The target is a PAS domain-containing protein from Roseovarius, possibly a single domain of it.

Target sequence: MADLRPAGDKAHTARVEADLQKFVSYWSGMRRGGDVPLRTEIDPRGIESLLSNAFIAEKVAPGIARLRIAGTHLSDVMGMEVRGMPLSALIAPEDRGQLADALVDLFERPATLRLDLTAPGGIRRAAMAATLVVLPLRSDLGDISRALGCFVTSGPIGSTPRRFKVVACKVTPLDLTDATATGFREEQARLAPPAPKARHERPAPLSHPSERPYLRLVHSD

Starting minibinder sequence: SSAWRRRRYRSGPEGERERKEDLLQLQTLFYEDLQLSDGGAEDPALVRSVQRTLAEIRRRLFSN

This is the structural model for those sequences.
Amino acid sequence: MADLRPAGDKAHTARVEADLQKFVSYWSGMRRGGDVPLRTEIDPRGIESLLSNAFIAEKVAPGIARLRIAGTHLSDVMGMEVRGMPLSALIAPEDRGQLADALVDLFERPATLRLDLTAPGGIRRAAMAATLVVLPLRSDLGDISRALGCFVTSGPIGSTPRRFKVVACKVTPLDLTDATATGFREEQARLAPPAPKARHERPAPLSHPSERPYLRLVHSD
Amino acid sequence: SSAWRRRRYRSGPEGERERKEDLLQLQTLFYEDLQLSDGGAEDPALVRSVQRTLAEIRRRLFSN
Repeated sequence: MADLRPAGDKAHTARVEADLQKFVSYWSGMRRGGDVPLRTEIDPRGIESLLSNAFIAEKVAPGIARLRIAGTHLSDVMGMEVRGMPLSALIAPEDRGQLADALVDLFERPATLRLDLTAPGGIRRAAMAATLVVLPLRSDLGDISRALGCFVTSGPIGSTPRRFKVVACKVTPLDLTDATATGFREEQARLAPPAPKARHERPAPLSHPSERPYLRLVHSD
Repeated sequence: SSAWRRRRYRSGPEGERERKEDLLQLQTLFYEDLQLSDGGAEDPALVRSVQRTLAEIRRRLFSN
């Protein structure tokens, strides 16, 4: 479970990169016809190994995205419930403009984002490293206004909240040329009866009755 | 544990159950988000489909 060996060696970095690659590969595999994946097609079972590090965000304004749901690791790093907070809450105030510019590209070009981050150490907390990956999604209305993300860290959390400075920011635009052509053909195919499994893929609103377990874990690692 | 920060659970059967419950709760939140994205629309067939999916996930996580 927890790995308490000192961070920073090459084996640790390789494991981080492998996990991130698997996460991005799941999202990429959901690109139907090369288009941006639909939020409704993202299944948490496909990202189960990183679910605690994952989140869904929504665009609320140019350069501003808000967390709709977030895995428990994000709450642990911030020391509070993060649902409803802007994604920029993870970022040191002086670097939030850089995130905002990247988020414009995420939703508008569109593009994928990768940010390499660090949180400075202090009296009761060690420095942390982190990587933030953000991948665009189409909403059920078809616009690119959602995102699937993964937030991974190394080092002990210590006193919360932890806010991260941006070390590097990579914006990778998507090529949608084939998706545009495929989209026309897929629209024509949609005029035919859908396959039985293709349903409309919107689960009804899910009530979580009293059998939902609420874990009240006090987390500090 | 691993180089990644994960929730820590007690060892043994109670810790394993706690891990499975946390995983189920996270998966449930992802499915709840679909309902919010749809503006809270209620369709009984879709509700049954989501409930069936969550029941299957619970069986997988807690089967012996």

Every structure and binding outcome described here was predicted by computation, and none was measured.

## Step 1: positions 7 and 30

With glutamate in place of the binder's Arg7 and methionine in place of Phe30, predicted affinity was lower. The variant could not be placed reliably on the target, so only the old contacts offered clues. Arg7 had formed a salt bridge with target Asp76, which glutamate would tend to repel. Phe30 had filled a hydrophobic patch formed by target Pro44, Leu51, Ala54, Ile56 and Ile69. Either change could have hurt, and the starting design remained the current lead.

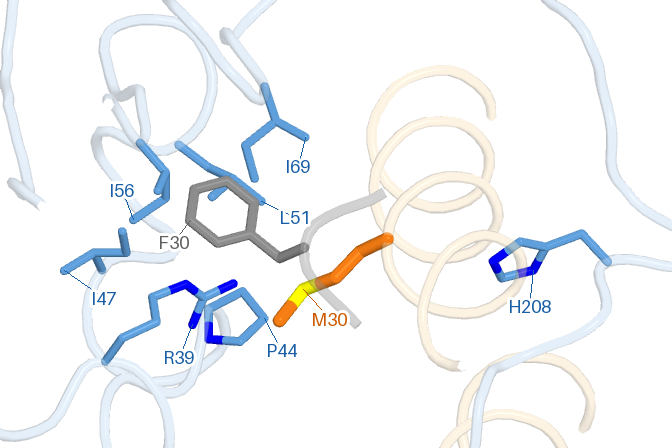
Methionine (orange) in place of Phe30 (gray), overlaid on the earlier pose, with target residues in blue, including Pro44, Leu51, Ile56 and Ile69. These views use one predicted model apiece and draw its polar contacts as dashes; some don't hold up in repeat predictions, and the text doesn't count them.

## Step 2: positions 4 and 27

Tyrosine in place of Trp4 and phenylalanine in place of Gln27 made the modelled interaction much stronger. In the binder's opening loop, Tyr4 kept tryptophan's packing against target Val16 and Val152 and added hydrogen bonds to Asp19 and the Arg15 backbone. On the first helix, Phe27 gave up glutamine's hydrogen bond to target Glu48 but lay against Pro44, Arg45, Glu48 and Leu51. A ring plausibly suited these nonpolar residues and side-chain stems, though the pose shifted and neither swap was tested alone. Both entered the current lead.

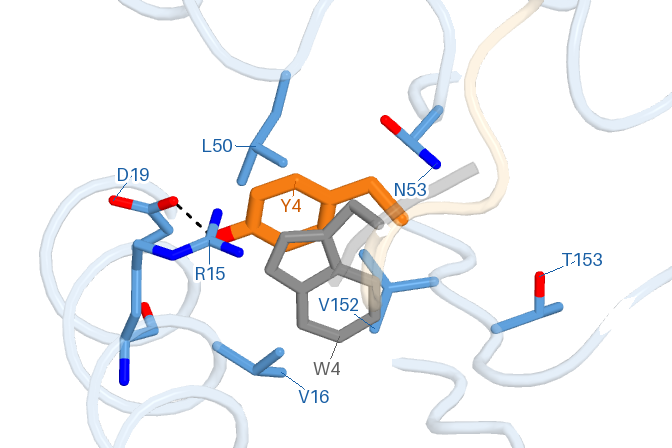
Tyrosine in place of Trp4, near target Arg15, Val16, Asp19 and Val152.

## Step 3: positions 33 and 43

Glutamate in place of Asp33, together with asparagine in place of Asp43, left predicted affinity essentially unchanged. The longer Glu33 preserved the salt bridges to target Arg39 and Arg68 and reached Ile56, so either acid seemed to serve. Binder position 43, in a loop, had no lasting contact before or after. The variant was not kept.

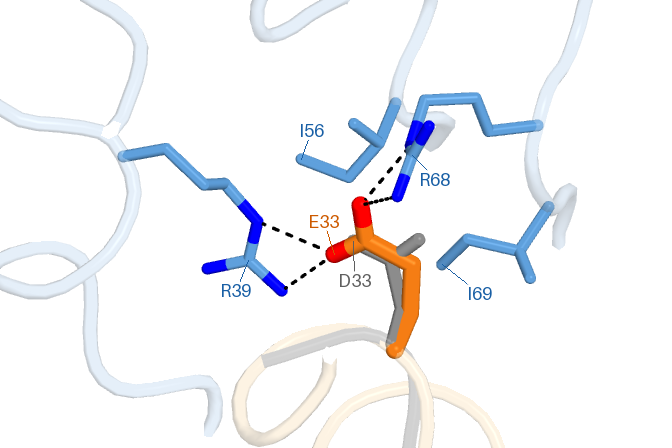
Glutamate in place of Asp33, beside target Arg39, Ile56, Arg68 and Ile69.

## Step 4: positions 35 and 43

The design with tyrosine in place of Gln35 and asparagine in place of Asp43 was predicted to bind more tightly. Gln35, late in the first helix, had made no consistent contact. Tyr35 hydrogen-bonded to the backbone of target Thr40 and Ile42 and rested against Thr40 and Pro193. Since binder Asn43 again found no partner, tyrosine was the likelier contributor, although this was not isolated.

Both swaps joined the current lead, which sat in a different pose, with binder Tyr4 now beside target Ser75 and Asp76.

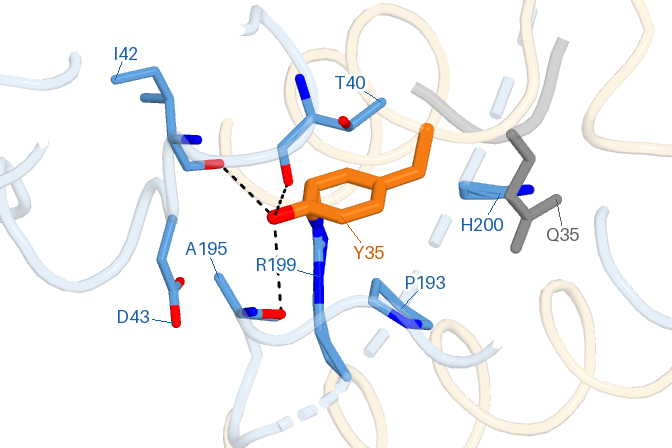
Tyrosine in place of Gln35, near target Thr40, Ile42 and Pro193, with the old binder overlaid on the new pose.

## Step 5: positions 32 and 35

Threonine in place of Glu32 and glutamine in place of Tyr35 were disfavored by the calculation. Glu32 had only grazed target Leu215, and neither new side chain held a contact in the altered pose. Losing tyrosine's backbone hydrogen bonds was the more evident cost, consistent with step 4. The current lead stayed.

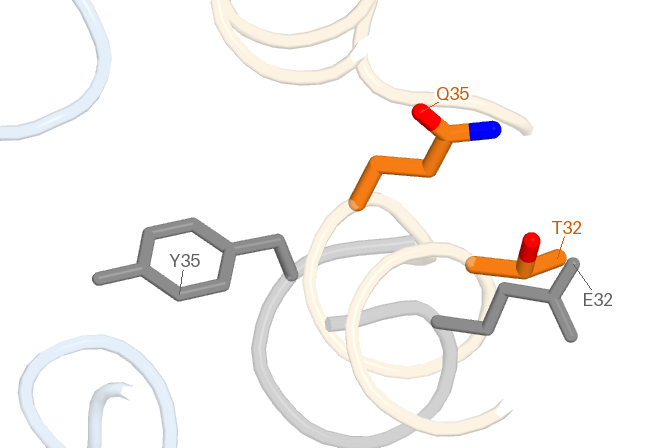
Glutamine in place of Tyr35 and threonine in place of Glu32, with no target residue close enough to draw.

## Step 6: positions 46 and 60

Predicted affinity was far lower with phenylalanine in place of Leu46 and tyrosine in place of Arg60, both on the second helix. Phe46 lost leucine's marginal contact with target Pro193. Neutral Tyr60 merely brushed target Glu48, where arginine had made a salt bridge. That charge pair may have helped hold the helix in position: the pose shifted, and binder Asp33 and Leu34 lost their backbone hydrogen bonds to target Arg39. Both swaps were dropped.

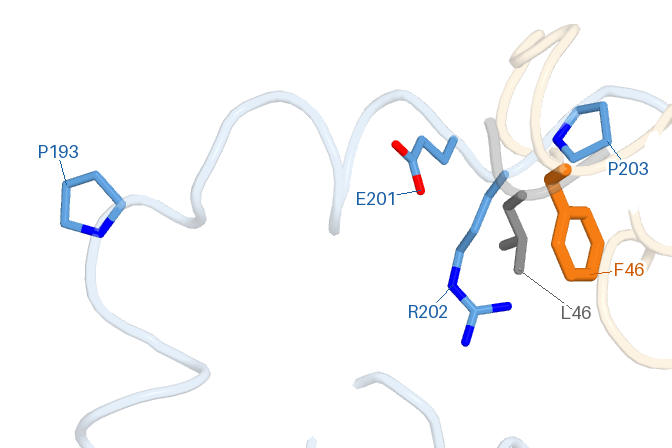
Phenylalanine in place of Leu46, near target Pro193, Arg202 and Pro203.

## Step 7: positions 36 and 50

The modelled interaction got weaker with isoleucine in place of Leu36 and asparagine in place of Val50. Neither position engaged the target consistently before or after, so contacts did not explain the result. Isoleucine and especially asparagine are poorer helix formers than leucine, and a disturbed binder fold might have produced the different pose. The current lead was retained.

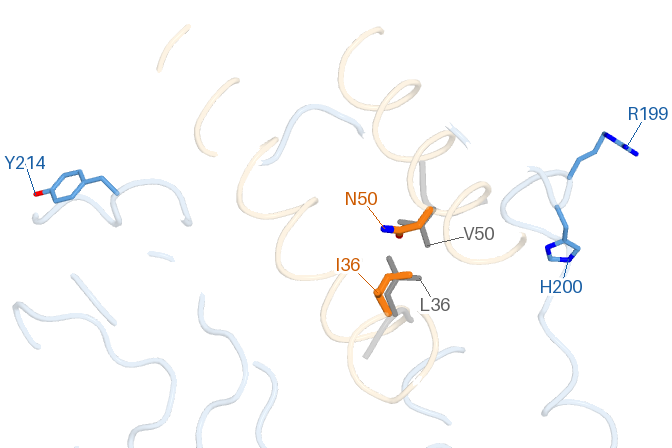
Isoleucine in place of Leu36 and asparagine in place of Val50, with target Arg199, His200 and Tyr214.

## Step 8: positions 6 and 41

Tyrosine in place of Arg6 and tyrosine in place of Ala41 made little difference to predicted affinity. Arg6 had lain against target Asp76 and Ile157 and hydrogen-bonded to the Gly158 backbone. Tyr6 instead reached target His73 and Met128 and hydrogen-bonded to Thr153 and Gly155, while Tyr41 lost alanine's contact with target Tyr214. Binder Tyr4 also moved back toward target Val16 and Asp19. The opening loop apparently had more than one workable arrangement. Neither swap was adopted.

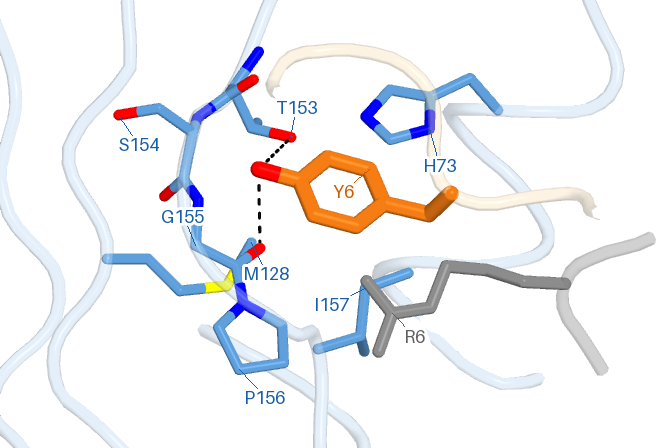
Tyrosine in place of Arg6, near target His73, Met128, Thr153 and Ile157, with the old binder overlaid.

## Step 9: positions 30 and 32

Histidine in place of Phe30, paired with glutamine in place of Glu32, was strongly disfavored by the calculation. No dependable pose emerged. Phe30 had been nestled among target Pro44, Leu51, Ala54, Phe55, Ile56 and Ile69, whereas Glu32 was peripheral. Putting a smaller, polar ring into that greasy site was the likelier cause, and the variant was discarded.

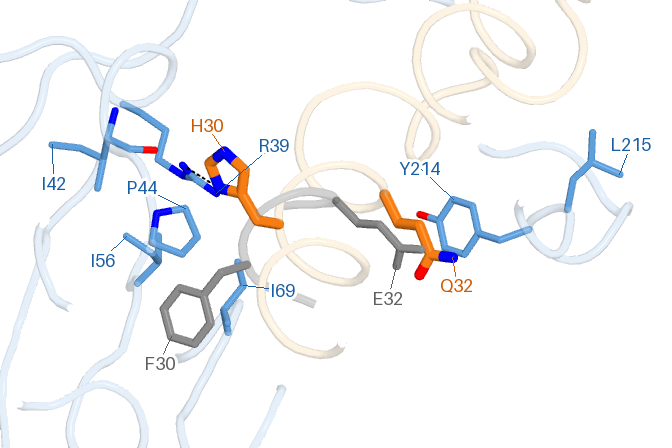
Histidine in place of Phe30 and glutamine in place of Glu32, with target Pro44, Ile56, Ile69 and Leu215.

## Step 10: positions 30 and 36

With isoleucine in place of Phe30 and serine in place of Leu36, the binder was predicted to bind more weakly. Ile30 still touched target Pro44, Leu51 and Ile69 but no longer reached Ala54, Phe55 or Ile56. Ser36 gained a hydrogen bond to target Arg68 as the pose shifted. Together with the methionine and histidine variants, this suggested that the site needed phenylalanine's shape as well as its hydrophobicity, though each had a companion swap. The current lead stood.

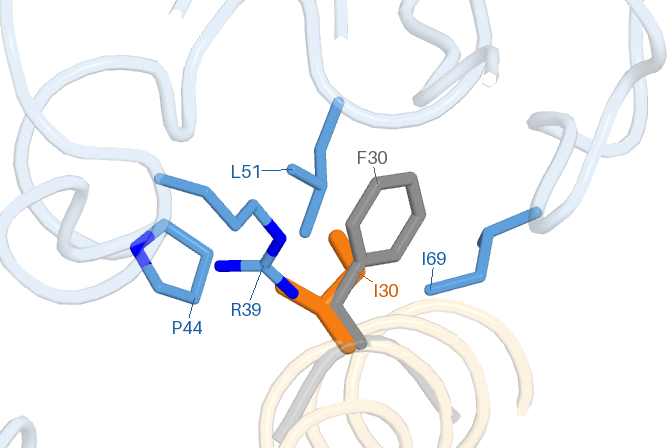
Isoleucine in place of Phe30, among target Arg39, Pro44, Leu51 and Ile69, with the old binder overlaid.

## Step 11: positions 4 and 35

Predicted affinity held about level with phenylalanine in place of Tyr4 and tryptophan in place of Tyr35. Phe4 lost the hydrogen bonds to target Asp76 but kept the packing against Ser75, Asp76, Gly79 and Met80, suggesting that the hydroxyl was dispensable in this pose. Trp35, whose ring nitrogen can donate a hydrogen bond, maintained the links to the backbone of target Thr40 and Ile42. The current lead kept both tyrosines.

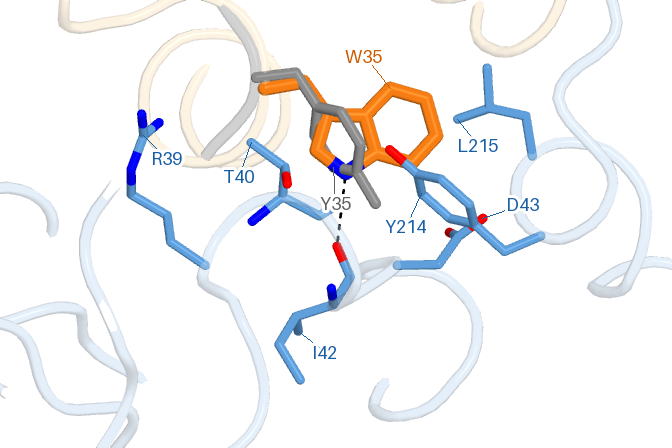
Tryptophan in place of Tyr35, near target Thr40, Ile42 and Asp43, with the old binder overlaid.

## Step 12: positions 29 and 46

The calculation showed no real preference when alanine was put in place of both Leu29 and Leu46. Ala29 still met target Ile69, and position 46 exchanged a glancing contact with target Pro193 for one with Leu215. Neither leucine's bulk appeared necessary, and alanine suits a helix well. The swaps were not carried forward.

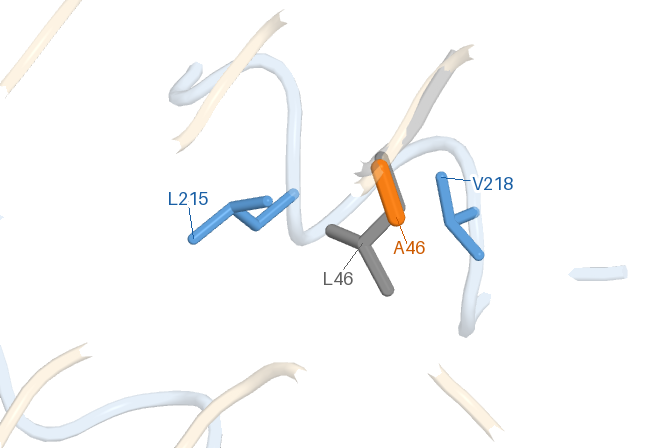
Alanine in place of Leu46, near target Leu215 and Val218, with the old binder overlaid.

## Step 13: positions 32 and 36

Lysine in place of Glu32 and serine in place of Leu36 lowered predicted affinity. Neither new residue held a target contact, and little had been there to lose. Binder Tyr4 moved back toward target Val16 and Asp19, but it had done so without a net penalty in step 8. The contacts therefore gave no clear explanation, although serine may have loosened the first helix. The current lead was unchanged.

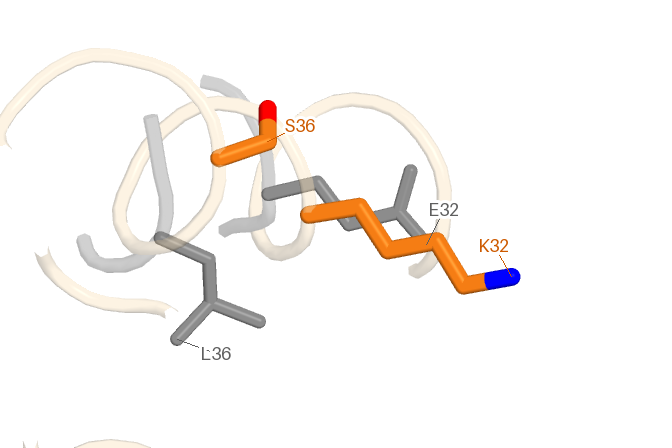
Serine in place of Leu36 and lysine in place of Glu32, with no target residue near enough to draw.

## Step 14: positions 26 and 32

A variant with glycine in place of Leu26 and alanine in place of Glu32 was predicted to bind more weakly. Leu26 had fitted against target Leu51, Ser52 and Gly71, while glycine only skimmed Leu51. Ala32 met target Pro213 in a different pose. Glycine probably cost both packing and helix stability, and the variant was set aside.

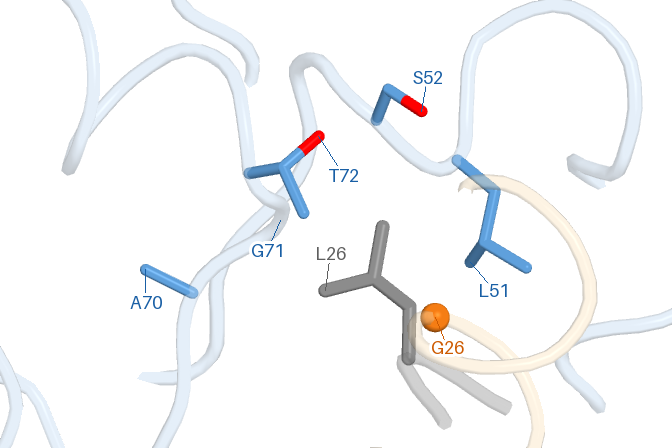
Glycine in place of Leu26, facing target Leu51, Ser52 and Gly71.

## Step 15: positions 27 and 32

Histidine in place of Phe27 and tyrosine in place of Glu32 made the modelled interaction much weaker. The pose changed, with His27 retaining target Pro44 and Leu51 but losing Arg45 and Glu48. Tyr32 made only faint contact with target His208 and Pro209. As in step 2, the design with phenylalanine at 27 outdid the one with a polar residue, pointing to a preference for a broad nonpolar face. Neither swap was kept.

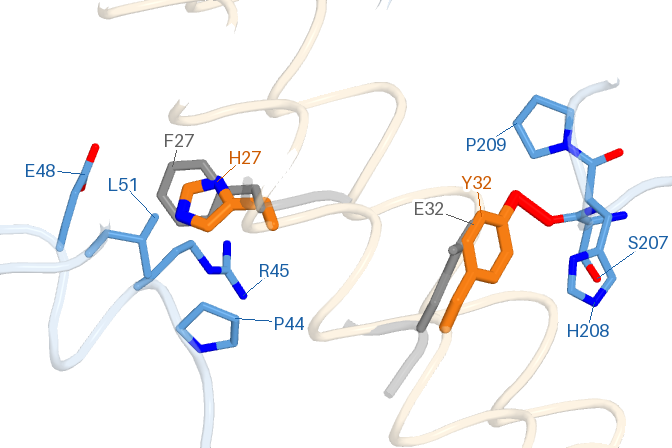
Histidine in place of Phe27 and tyrosine in place of Glu32, with target Pro44, Arg45, Glu48, Leu51 and His208.

## Step 16: positions 34 and 60

Predicted affinity fell with methionine in place of Leu34 and threonine in place of Arg60. Met34 kept the backbone hydrogen bond to target Arg39 and the packing on Ile42, Pro44 and Ile56, but no longer leaned on Arg39. Binder Ser37 also lost a hydrogen bond to that arginine. Short, uncharged Thr60 gave up the salt bridge to target Glu48, echoing step 6. Either swap could have contributed, and the current lead remained.

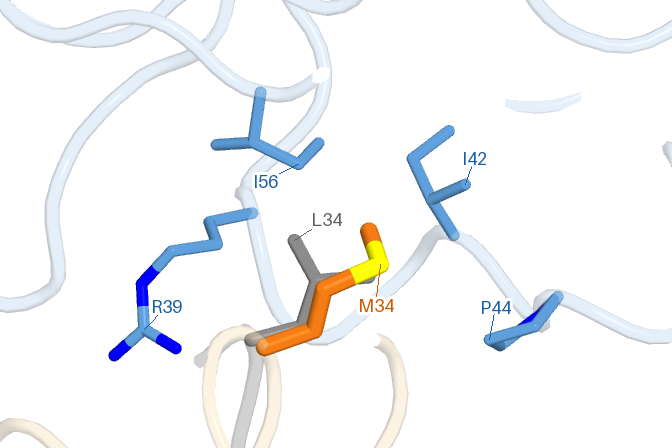
Methionine in place of Leu34, among target Arg39, Ile42, Pro44 and Ile56.

## Step 17: positions 26 and 35

With tryptophan in place of Leu26 and asparagine in place of Tyr35, the design was predicted to bind far more weakly. Trp26 made extensive contacts, including hydrogen bonds to the backbone of target Leu51 and Ala54. However, it occupied the patch around Pro44, Ile56 and Ile69 that binder Phe30 had used, suggesting that its bulk forced the different pose. Asn35, like glutamine before it, failed to reach target Thr40 and Ile42. The variant was dropped.

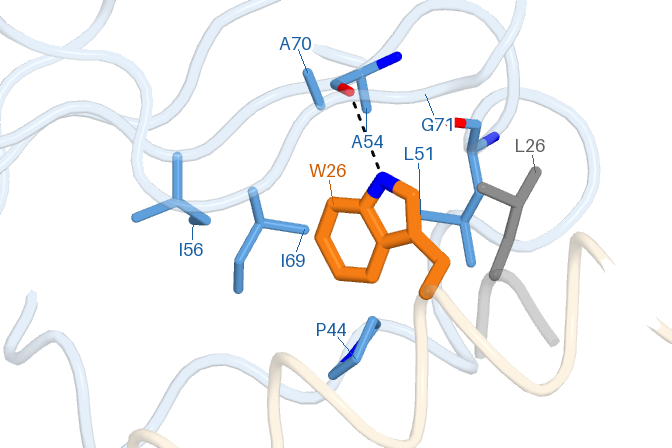
Tryptophan in place of Leu26, among target Pro44, Leu51, Ala54, Ile56 and Ile69.

## Step 18: positions 26 and 29

Glycine in place of Leu26, combined with phenylalanine in place of Leu29, was heavily disfavored by the calculation. Gly26 again had almost no hold on target Leu51. Phe29 kept target Ile69 and added Arg83, but the pose shifted and binder Asp33 and Leu34 lost their backbone hydrogen bonds to target Arg39. The drop exceeded that in step 14, hinting that extra bulk at 29 was no substitute for Leu26. The current lead stayed.

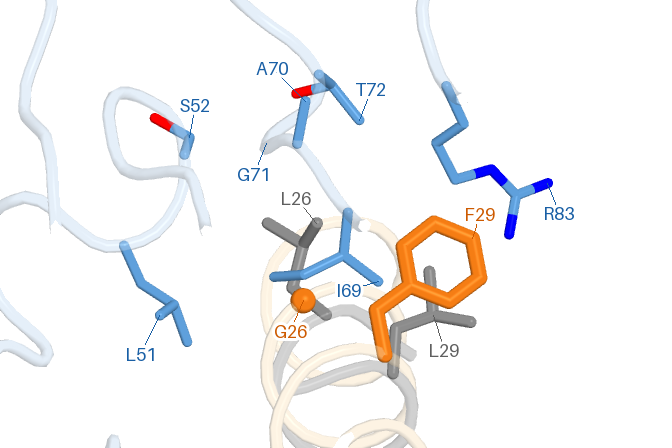
Glycine in place of Leu26 and phenylalanine in place of Leu29, with target Leu51, Ser52, Ile69 and Arg83.

## The final design and the target's preferences

The best design came from step 4, carrying tyrosine in place of Trp4, phenylalanine in place of Gln27, tyrosine in place of Gln35 and asparagine in place of Asp43. Its predicted affinity was far higher than the starting design's, and its interface was modelled with confidence.

Final sequence: SSAYRRRRYRSGPEGERERKEDLLQLFTLFYEDLYLSDGGAENPALVRSVQRTLAEIRRRLFSN

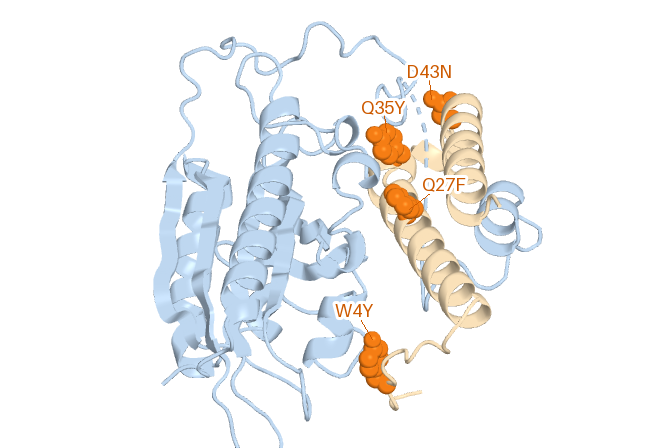
The final complex, with the target pale blue, the binder pale orange and the changed side chains as orange spheres.

The predictions favored an interface carried by the binder's first helix, with Leu26, Phe27, Phe30 and Leu34 covering the target's hydrophobic surface around Pro44, Leu51, Ile56 and Ile69. Because swaps came in pairs, preferences at single positions remained inferences.

Around that core, the calculations favored tyrosine or tryptophan at binder position 35 to reach the backbone of target Thr40 and Ile42. They accepted either acid at 33 near target Arg68, and preferred arginine at 60 opposite target Glu48. Tyrosine or phenylalanine served at position 4, and alanine was tolerated at 29 and 46.

The predictions argued against glycine or tryptophan at binder position 26, polar residues at 27, any tested replacement of Phe30, and the amides asparagine and glutamine at 35. They also favored leaving the binder's Glu32 and Leu36 alone: despite their scant contact with the target, every variant that changed either was predicted to bind more weakly.